Q: A glutamate on a loop of the target, a bacterial retroviral-like aspartic protease, meets a nanobody's CDR3, with prolines and other nonpolar residues nearby. Here are the sequences.

Target: MAVIIKRIRLRGSKGEVERDAIFDSGATYSCIRPELAEALGMVEPLPEPMEFATAEDGRRVTALGRVTLNFYIGEYRFSDEFMVIEGLSDGVIIGAATLQKWRLKLDFERDEVIVDPRVTKLWLLAVKEVLCSDSPKG

Starting nanobody: EVQLVESGGGLVQAGGSLRLSCVASGITLGRYFLAWYRQPPGNERDWVATISRSATAYADSVKGRFTVSRDNAKNTLYLQMNSLEPEDTATYYCWDSYNKIWGQGTLVTVSS

Predicted structure:
């Protein structure tokens, strides 16, 4: 399984850090080590544990918590939940669910993460009228 | 010797209460996540509760009846079990996620 390592800015409600992250389409969910998670955001227990299979035969890893963070590639902002994994040597992994959510593409030939700027624009199209009295359109 | 030792199990009537303790020796309890699991007779080990540094989570079957807590000064994890039901009968284990160690278990039997 090929991966791309890129320096990103991570930001949560409690702080931010710039560090290398692994973009790994072989990881189902994004993951983060607990000391980073606690420094960056509000870590909460998962409503039930989440078990991961690893490449090591028969070895399982269990996540008991999560944190929601922003991460930035250049000037583009992204966000997702990160599963908190104790003993995660790499610190931060951006997994397949996050890559798909934000349509991030991995270009292994150029060692790049490709951003589609269209997905970074946020829409609320289902709302025809806002509860703000100075908004004349619905 | 590095170990987690659960205590406080026993026989109790339905509707009763027990308080389980999990004391770490030879190590300090992990600072991020601790959990309780239980293994009913003849069944797999089921998750019961998790405590982080600031919050808790519970399995639906025990929510509102069980409370997990920790006392770092005593290096101890607790499980307060109220309104016990026969289906709560199991061996209860503590799990330290940081140190990757299970306790040896304490048996809880709830009679009807």
């Amino acid at each position: 399984m090929a991966v791309i390592i890129k320096r990103i800015r991570l930001r949560g409600s409690k702080g931010e850090v710039e560090r290398d992250a692994i973009f790994d389409s072989g990881a189902t969910y994004s993951c983060i080590r607990p000391e980073l998670a606690e420094a960056l955001g509000m870590v909460e227990p998962l409503p039930e544990p989440m078990e991961f299979a690893t490449a090591e035969d028969g070895r399982r890893v269990t996540a008991l918590g999560r944190v929601t963070l922003n991460f930035y590639i250049g000037e583009y902002r992204f966000s997702d939940e990160f599963m908190v994994i104790e003993g995660l040597s790499d610190g931060v992994i951006i997994g397949a669910a996050t890559l798909q959510k934000w349509r991030l593409k991995l270009d292994f030939e150029r060692d790049e993460v490709i951003v589609d700027p269209r997905v970074t624009k946020l829409w609320l199209l289902a709302v025809k009228e806002v509860l703000c009295s100075d908004s004349p359109k619905g | 010797e590095v170990q987690l030792v659960e205590s406080g199990g026993g026989l109790v009537q339905a509707g009763g209460s027990l308080r389980l303790s999990c004391v770490a020796s030879g190590i300090t309890l992990g600072r991020y996540f601790l959990a309780w699991y239980r293994q009913p007779p003849g069944n797999e080990r089921d998750w019961v509760a998790t405590i982080s540094r600031s919050a808790t989570a519970y399995a639906d079957s025990v929510k509102g009846r069980f409370t997990v807590s920790r006392d770092n000064a005593k290096n101890t994890l607790y499980l307060q079990m109220n309104s016990l039901e026969p289906e709560d009968t199991a061996t209860y284990y503590c799990w330290d996620s940081y140190n990757k160690i299970w306790g040896q278990g304490t048996l809880v039997t709830v009679s009807s």

How should I read the results?

A: Every structure and outcome is computed, and none has experimental confirmation. Numbering runs sequentially along each chain, without an antibody scheme. Each mutant is compared with the parent, the best design so far.

Q: What does asparagine in place of the binder's Ser97 do?

A: Ser97, in CDR3, hydrogen-bonds to that glutamate, the target's Glu86. Predicted affinity rises sharply, and this mutant becomes the parent. Asn97 keeps the bond, adds one to the target's Thr62 backbone and rests against Leu64. Its longer amide probably bridges partners that serine cannot reach together.

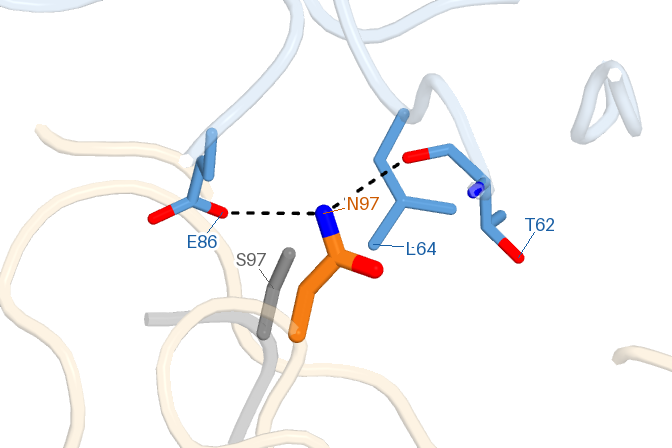
Asparagine in place of Ser97 near Thr62, Leu64 and Glu86, with the old side chain gray, the new orange and target residues blue. Throughout, dashed lines are the polar contacts of just the one model drawn; the discussion ignores those that don't recur across predictions.

Q: And leucine in place of Ser52, in CDR2?

A: Ser52 only grazes the target's Pro45. The mutation is predicted to weaken binding. Leucine reaches the target's Val43 and Glu44, and the binder's Arg53 gains a salt bridge to Glu38, but binder residues Phe33, Ala57 and Asn97 each lose a contact. The bulk may shift the nanobody.

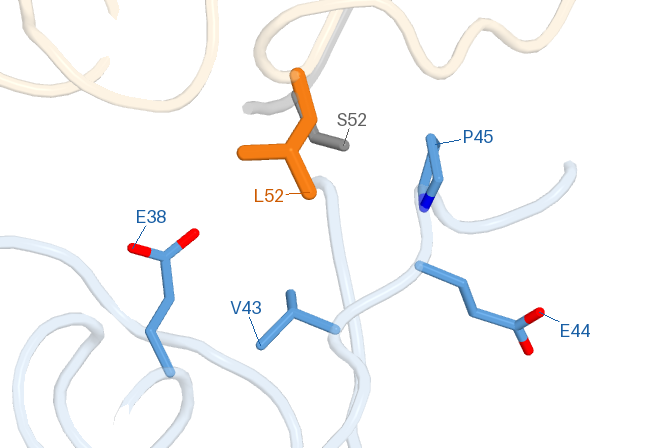
Leucine in place of Ser52, with target Glu38, Val43, Glu44 and Pro45.

Q: What about tyrosine in place of Phe33?

A: This CDR1 ring lies against the target's Val43, Leu64, Gly65, Val84 and Glu86. Tyrosine is strongly disfavored by the calculation, which finds no reliable bound arrangement. The largely nonpolar pocket may lack room or a partner for a hydroxyl.

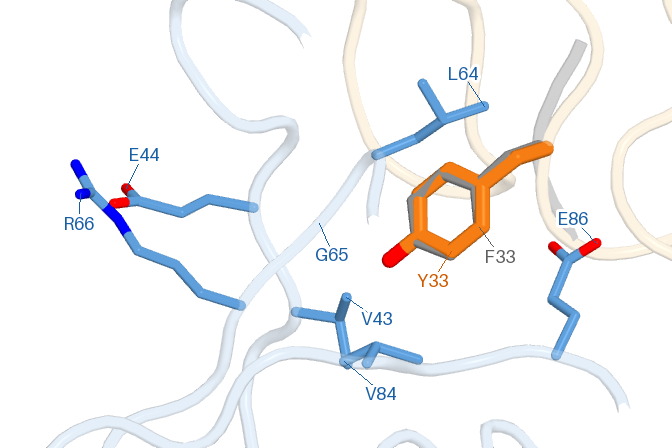
Tyrosine in place of Phe33, with target residues including Val43, Leu64 and Val84.

Q: How does methionine in place of Thr50 fare?

A: In the parent, this CDR2 threonine touches the target's Leu64. Predicted affinity falls steeply. No placement of the mutant is trustworthy, so crowding by the longer side chain is only a guess.

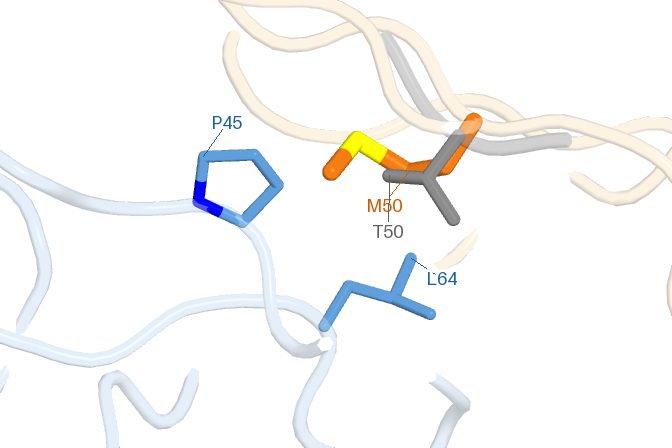
Methionine in place of Thr50, with target Pro45 and Leu64.

Q: Leucine in place of Ala55?

A: Ala55, in CDR2, sits against the target's Pro45. This mutant is expected to be a much weaker binder. Leucine keeps that contact and adds Glu44, but a bulky nonpolar group may fit poorly beside a carboxylate.

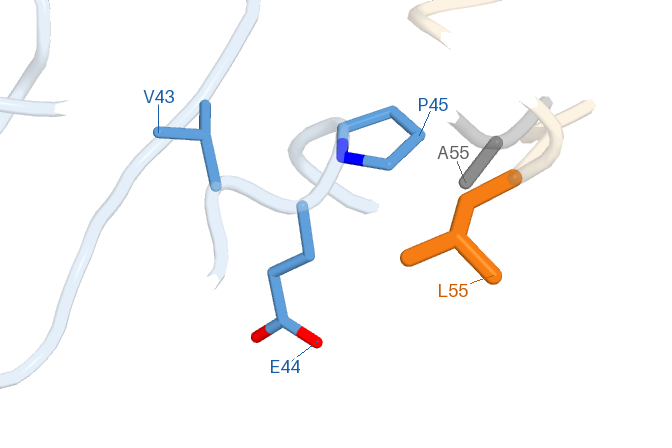
Leucine in place of Ala55, with target Val43, Glu44 and Pro45.

Q: Suppose we have phenylalanine in place of Arg53.

A: This CDR2 arginine leans on Glu38, in a target helix. The mutation is predicted to be very damaging. The ring still meets Glu38, while the binder's Tyr32 loses touch with it. Removing positive charge beside an acidic surface is a plausible cause.

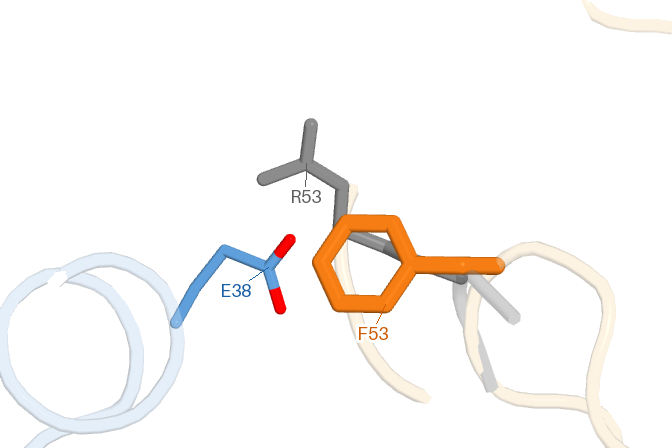
Phenylalanine in place of Arg53, with target Glu38.

Q: What follows from alanine in place of Thr56?

A: Thr56, also in CDR2, makes only glancing contact with the target's Pro45. Alanine is predicted to be advantageous and is carried forward. It touches Pro45 just as lightly, so the contacts don't explain the gain.

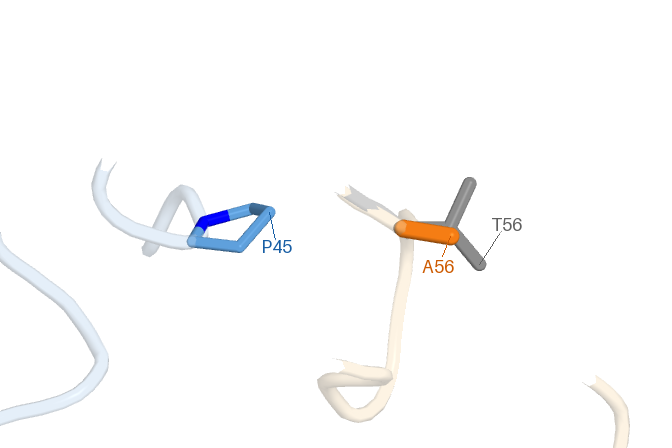
Alanine in place of Thr56, with target Pro45.

Q: What about leucine in place of Phe33 together with phenylalanine in place of Asn97?

A: Phe33 fills the pocket between the target's Val43, Leu64 and Val84, while Asn97 bonds to Thr62 and Glu86. The pair is predicted to weaken binding greatly. Leu33 no longer reaches Val84 or Glu86. Phe97 spreads over the target's Pro34, Leu64, Val84, Ile85 and Glu86, but without asparagine's hydrogen bonds. Either mutation could be responsible.

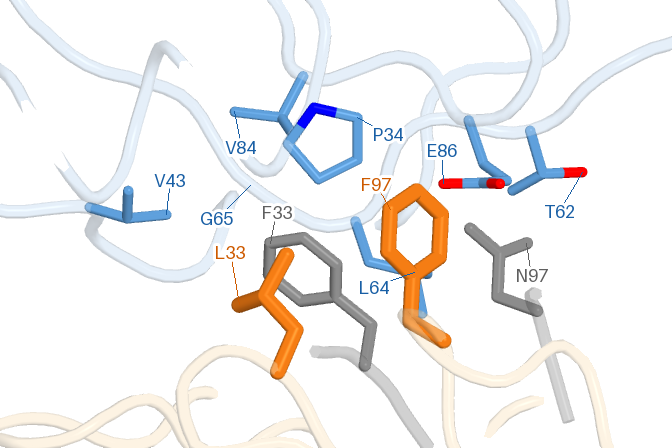
Leucine in place of Phe33 and phenylalanine in place of Asn97, with target residues including Thr62, Leu64, Val84 and Glu86.

Q: And methionine in place of Phe33, alone?

A: With that pocket-filling ring replaced, predicted affinity falls a long way. Methionine touches only the target's Pro45 and Leu64, and the binder's Asn97 loses its bond to Thr62. The pocket seems to suit a flat, wholly nonpolar ring.

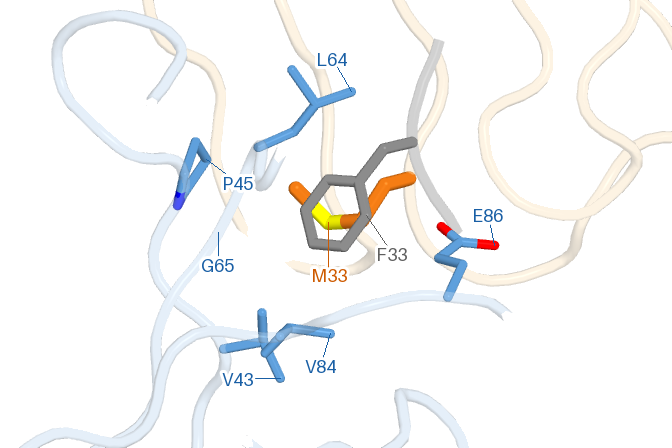
Methionine in place of Phe33, with target residues including Val43, Pro45, Leu64 and Val84.

Q: Glycine in place of Ala55, with alanine in place of Asn97?

A: Ala55 contacts the target's Pro45, and Asn97 links Thr62, Leu64 and Glu86. The combination is disfavored by the calculation. Gly55 hardly reaches Pro45, Ala97 merely touches Glu86, and the binder's Arg53 leaves Glu38. The missing hydrogen bonds may matter, though neither mutation is isolated.

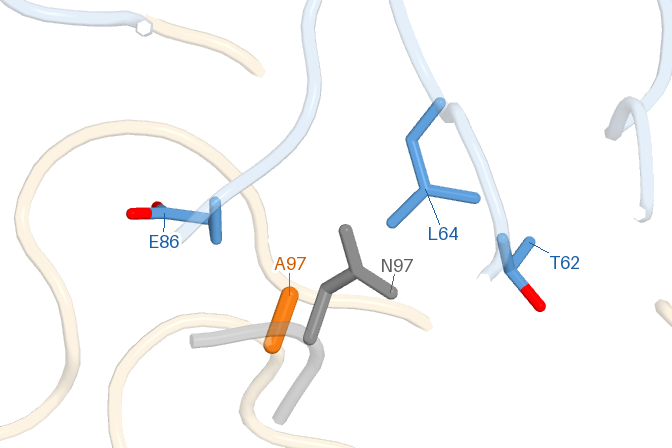
Alanine in place of Asn97, with target Thr62, Leu64 and Glu86.

Q: Take glycine in place of Ala55 with glutamate in place of Tyr98.

A: Ala55 rests on the target's Pro45, and Tyr98, in CDR3, on Glu86. This mutant is expected to be a stronger binder and becomes the parent. Gly55 only brushes Pro45, and Glu98 brings a negative charge near Glu86, which would normally repel. The contacts offer no explanation, and neither mutation can take sole credit.

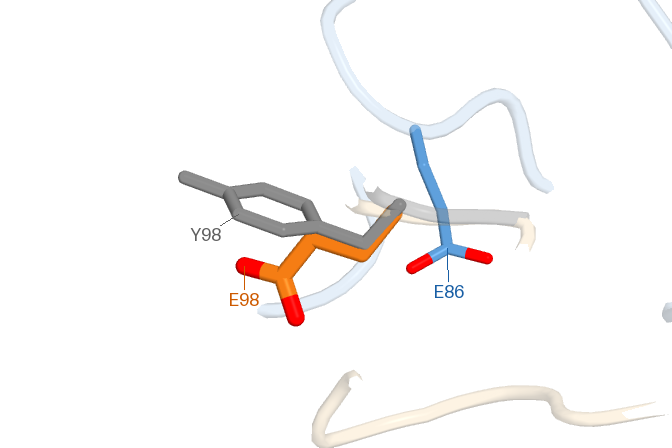
Glutamate in place of Tyr98, with target Glu86.

Q: What happens with serine back in place of Asn97?

A: Asn97 still bonds to the target's Thr62 and Glu86 and touches Leu64. Predicted affinity falls. Serine holds Glu86 alone, and although the backbone of the binder's Glu98 gains a bond to Glu86, that apparently cannot replace asparagine's reach.

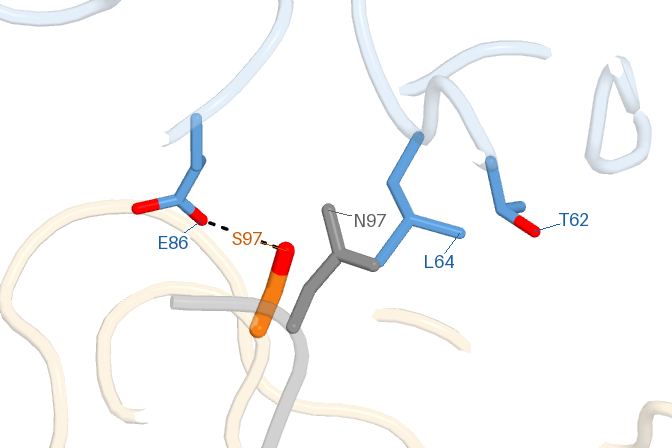
Serine in place of Asn97, with target Thr62, Leu64 and Glu86.

Q: Tyrosine in place of Ala57?

A: Ala57, in CDR2, lies on the target's Pro45. Tyrosine is predicted to be highly damaging. It extends along Pro45, Leu46 and Pro47, yet so large a ring may keep the binder from settling against this loop.

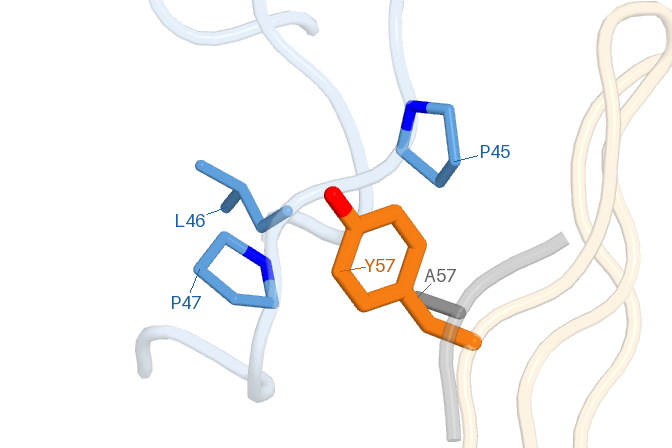
Tyrosine in place of Ala57, with target Pro45, Leu46 and Pro47.

Q: How about asparagine in place of Tyr32 plus valine in place of Ala57?

A: Tyr32, in CDR1, covers the target's Pro34, Glu38 and Glu86, while Ala57 meets Pro45. The calculation strongly disfavors the pair. Asn32 offers just a hydrogen bond to Glu38, and Val57 touches Pro45 and Pro47. The binder's Phe33 slips from Val84 and Glu86 toward Pro45, and Asn97 loses Thr62, suggesting a shifted interface.

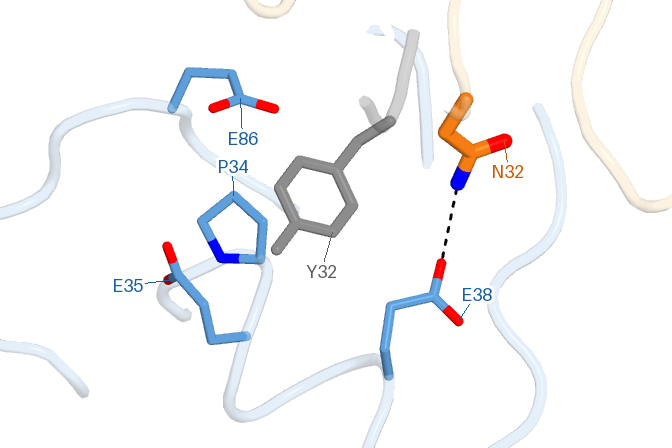
Asparagine in place of Tyr32, with target Pro34, Glu35, Glu38 and Glu86.

Q: And phenylalanine in place of Asn97 by itself?

A: Asparagine supplies the bonds to the target's Thr62 and Glu86. The mutant is expected to be a far weaker binder. The ring contacts Pro34, Leu64, Ile85 and Glu86, while the binder's Tyr32 and Phe33 both lose Glu86. Nonpolar bulk seems a poor substitute for those bonds.

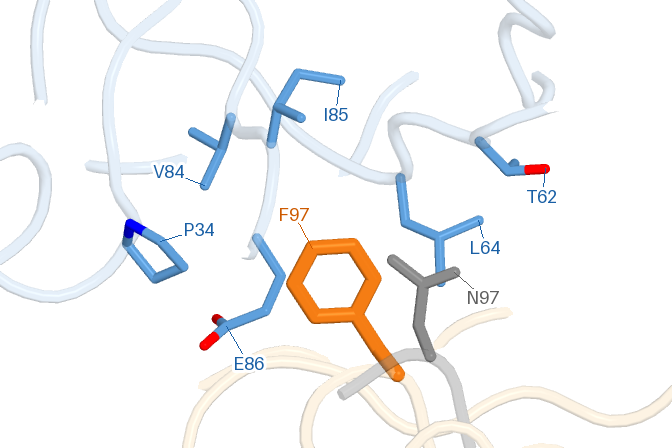
Phenylalanine in place of Asn97, with target residues including Pro34, Thr62, Leu64 and Glu86.

Q: Valine in place of Ala57 by itself?

A: Ala57 touches the target's Pro45. Valine is predicted to be tolerated, with essentially no change, so the parent stays. It makes the same contact, suggesting room for a modest side chain. The earlier pair's loss therefore probably arises from replacing Tyr32, or from the combination.

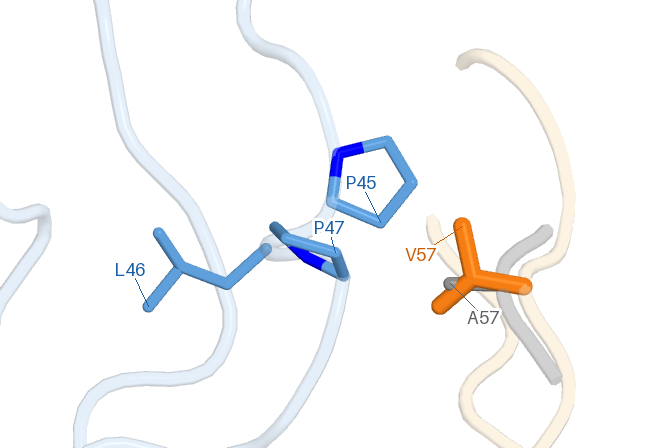
Valine in place of Ala57, with target Pro45, Leu46 and Pro47.

Q: Which design comes out best?

A: The one carrying Gly55, Ala56, Asn97 and Glu98. Its modelled interface is confident, and its predicted affinity is far above that of the start.

Final nanobody: EVQLVESGGGLVQAGGSLRLSCVASGITLGRYFLAWYRQPPGNERDWVATISRSGAAYADSVKGRFTVSRDNAKNTLYLQMNSLEPEDTATYYCWDNENKIWGQGTLVTVSS

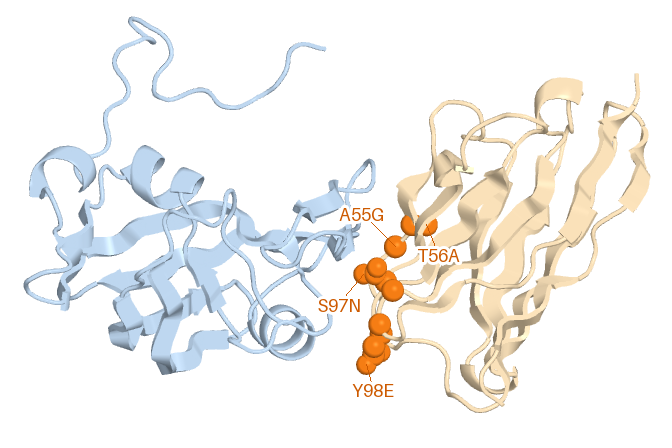
The final complex, with the target pale blue, the binder pale orange and side chains that differ from the start as orange spheres.

Q: What does this target want from a binder?

A: The predictions favor phenylalanine at binder position 33, in the pocket formed by the target's Val43, Leu64, Gly65 and Val84, and asparagine at 97, bridging the Thr62 backbone and Glu86. They support keeping Arg53 beside the target's Glu38 and probably Tyr32 over Pro34 and Glu38. The binder's framework Trp47 lies along the target's Pro47, Glu48 and Pro49, though its importance is untested.

Facing the target's Pro45 loop and Leu64, small side chains are favored at binder positions 50, 52, 55, 56 and 57. Glu98 is favored only as tested, alongside Gly55. The calculation argues against bulk at those small positions, against tyrosine or methionine at 33, and against trading the hydrogen bonds at 97 for a nonpolar ring.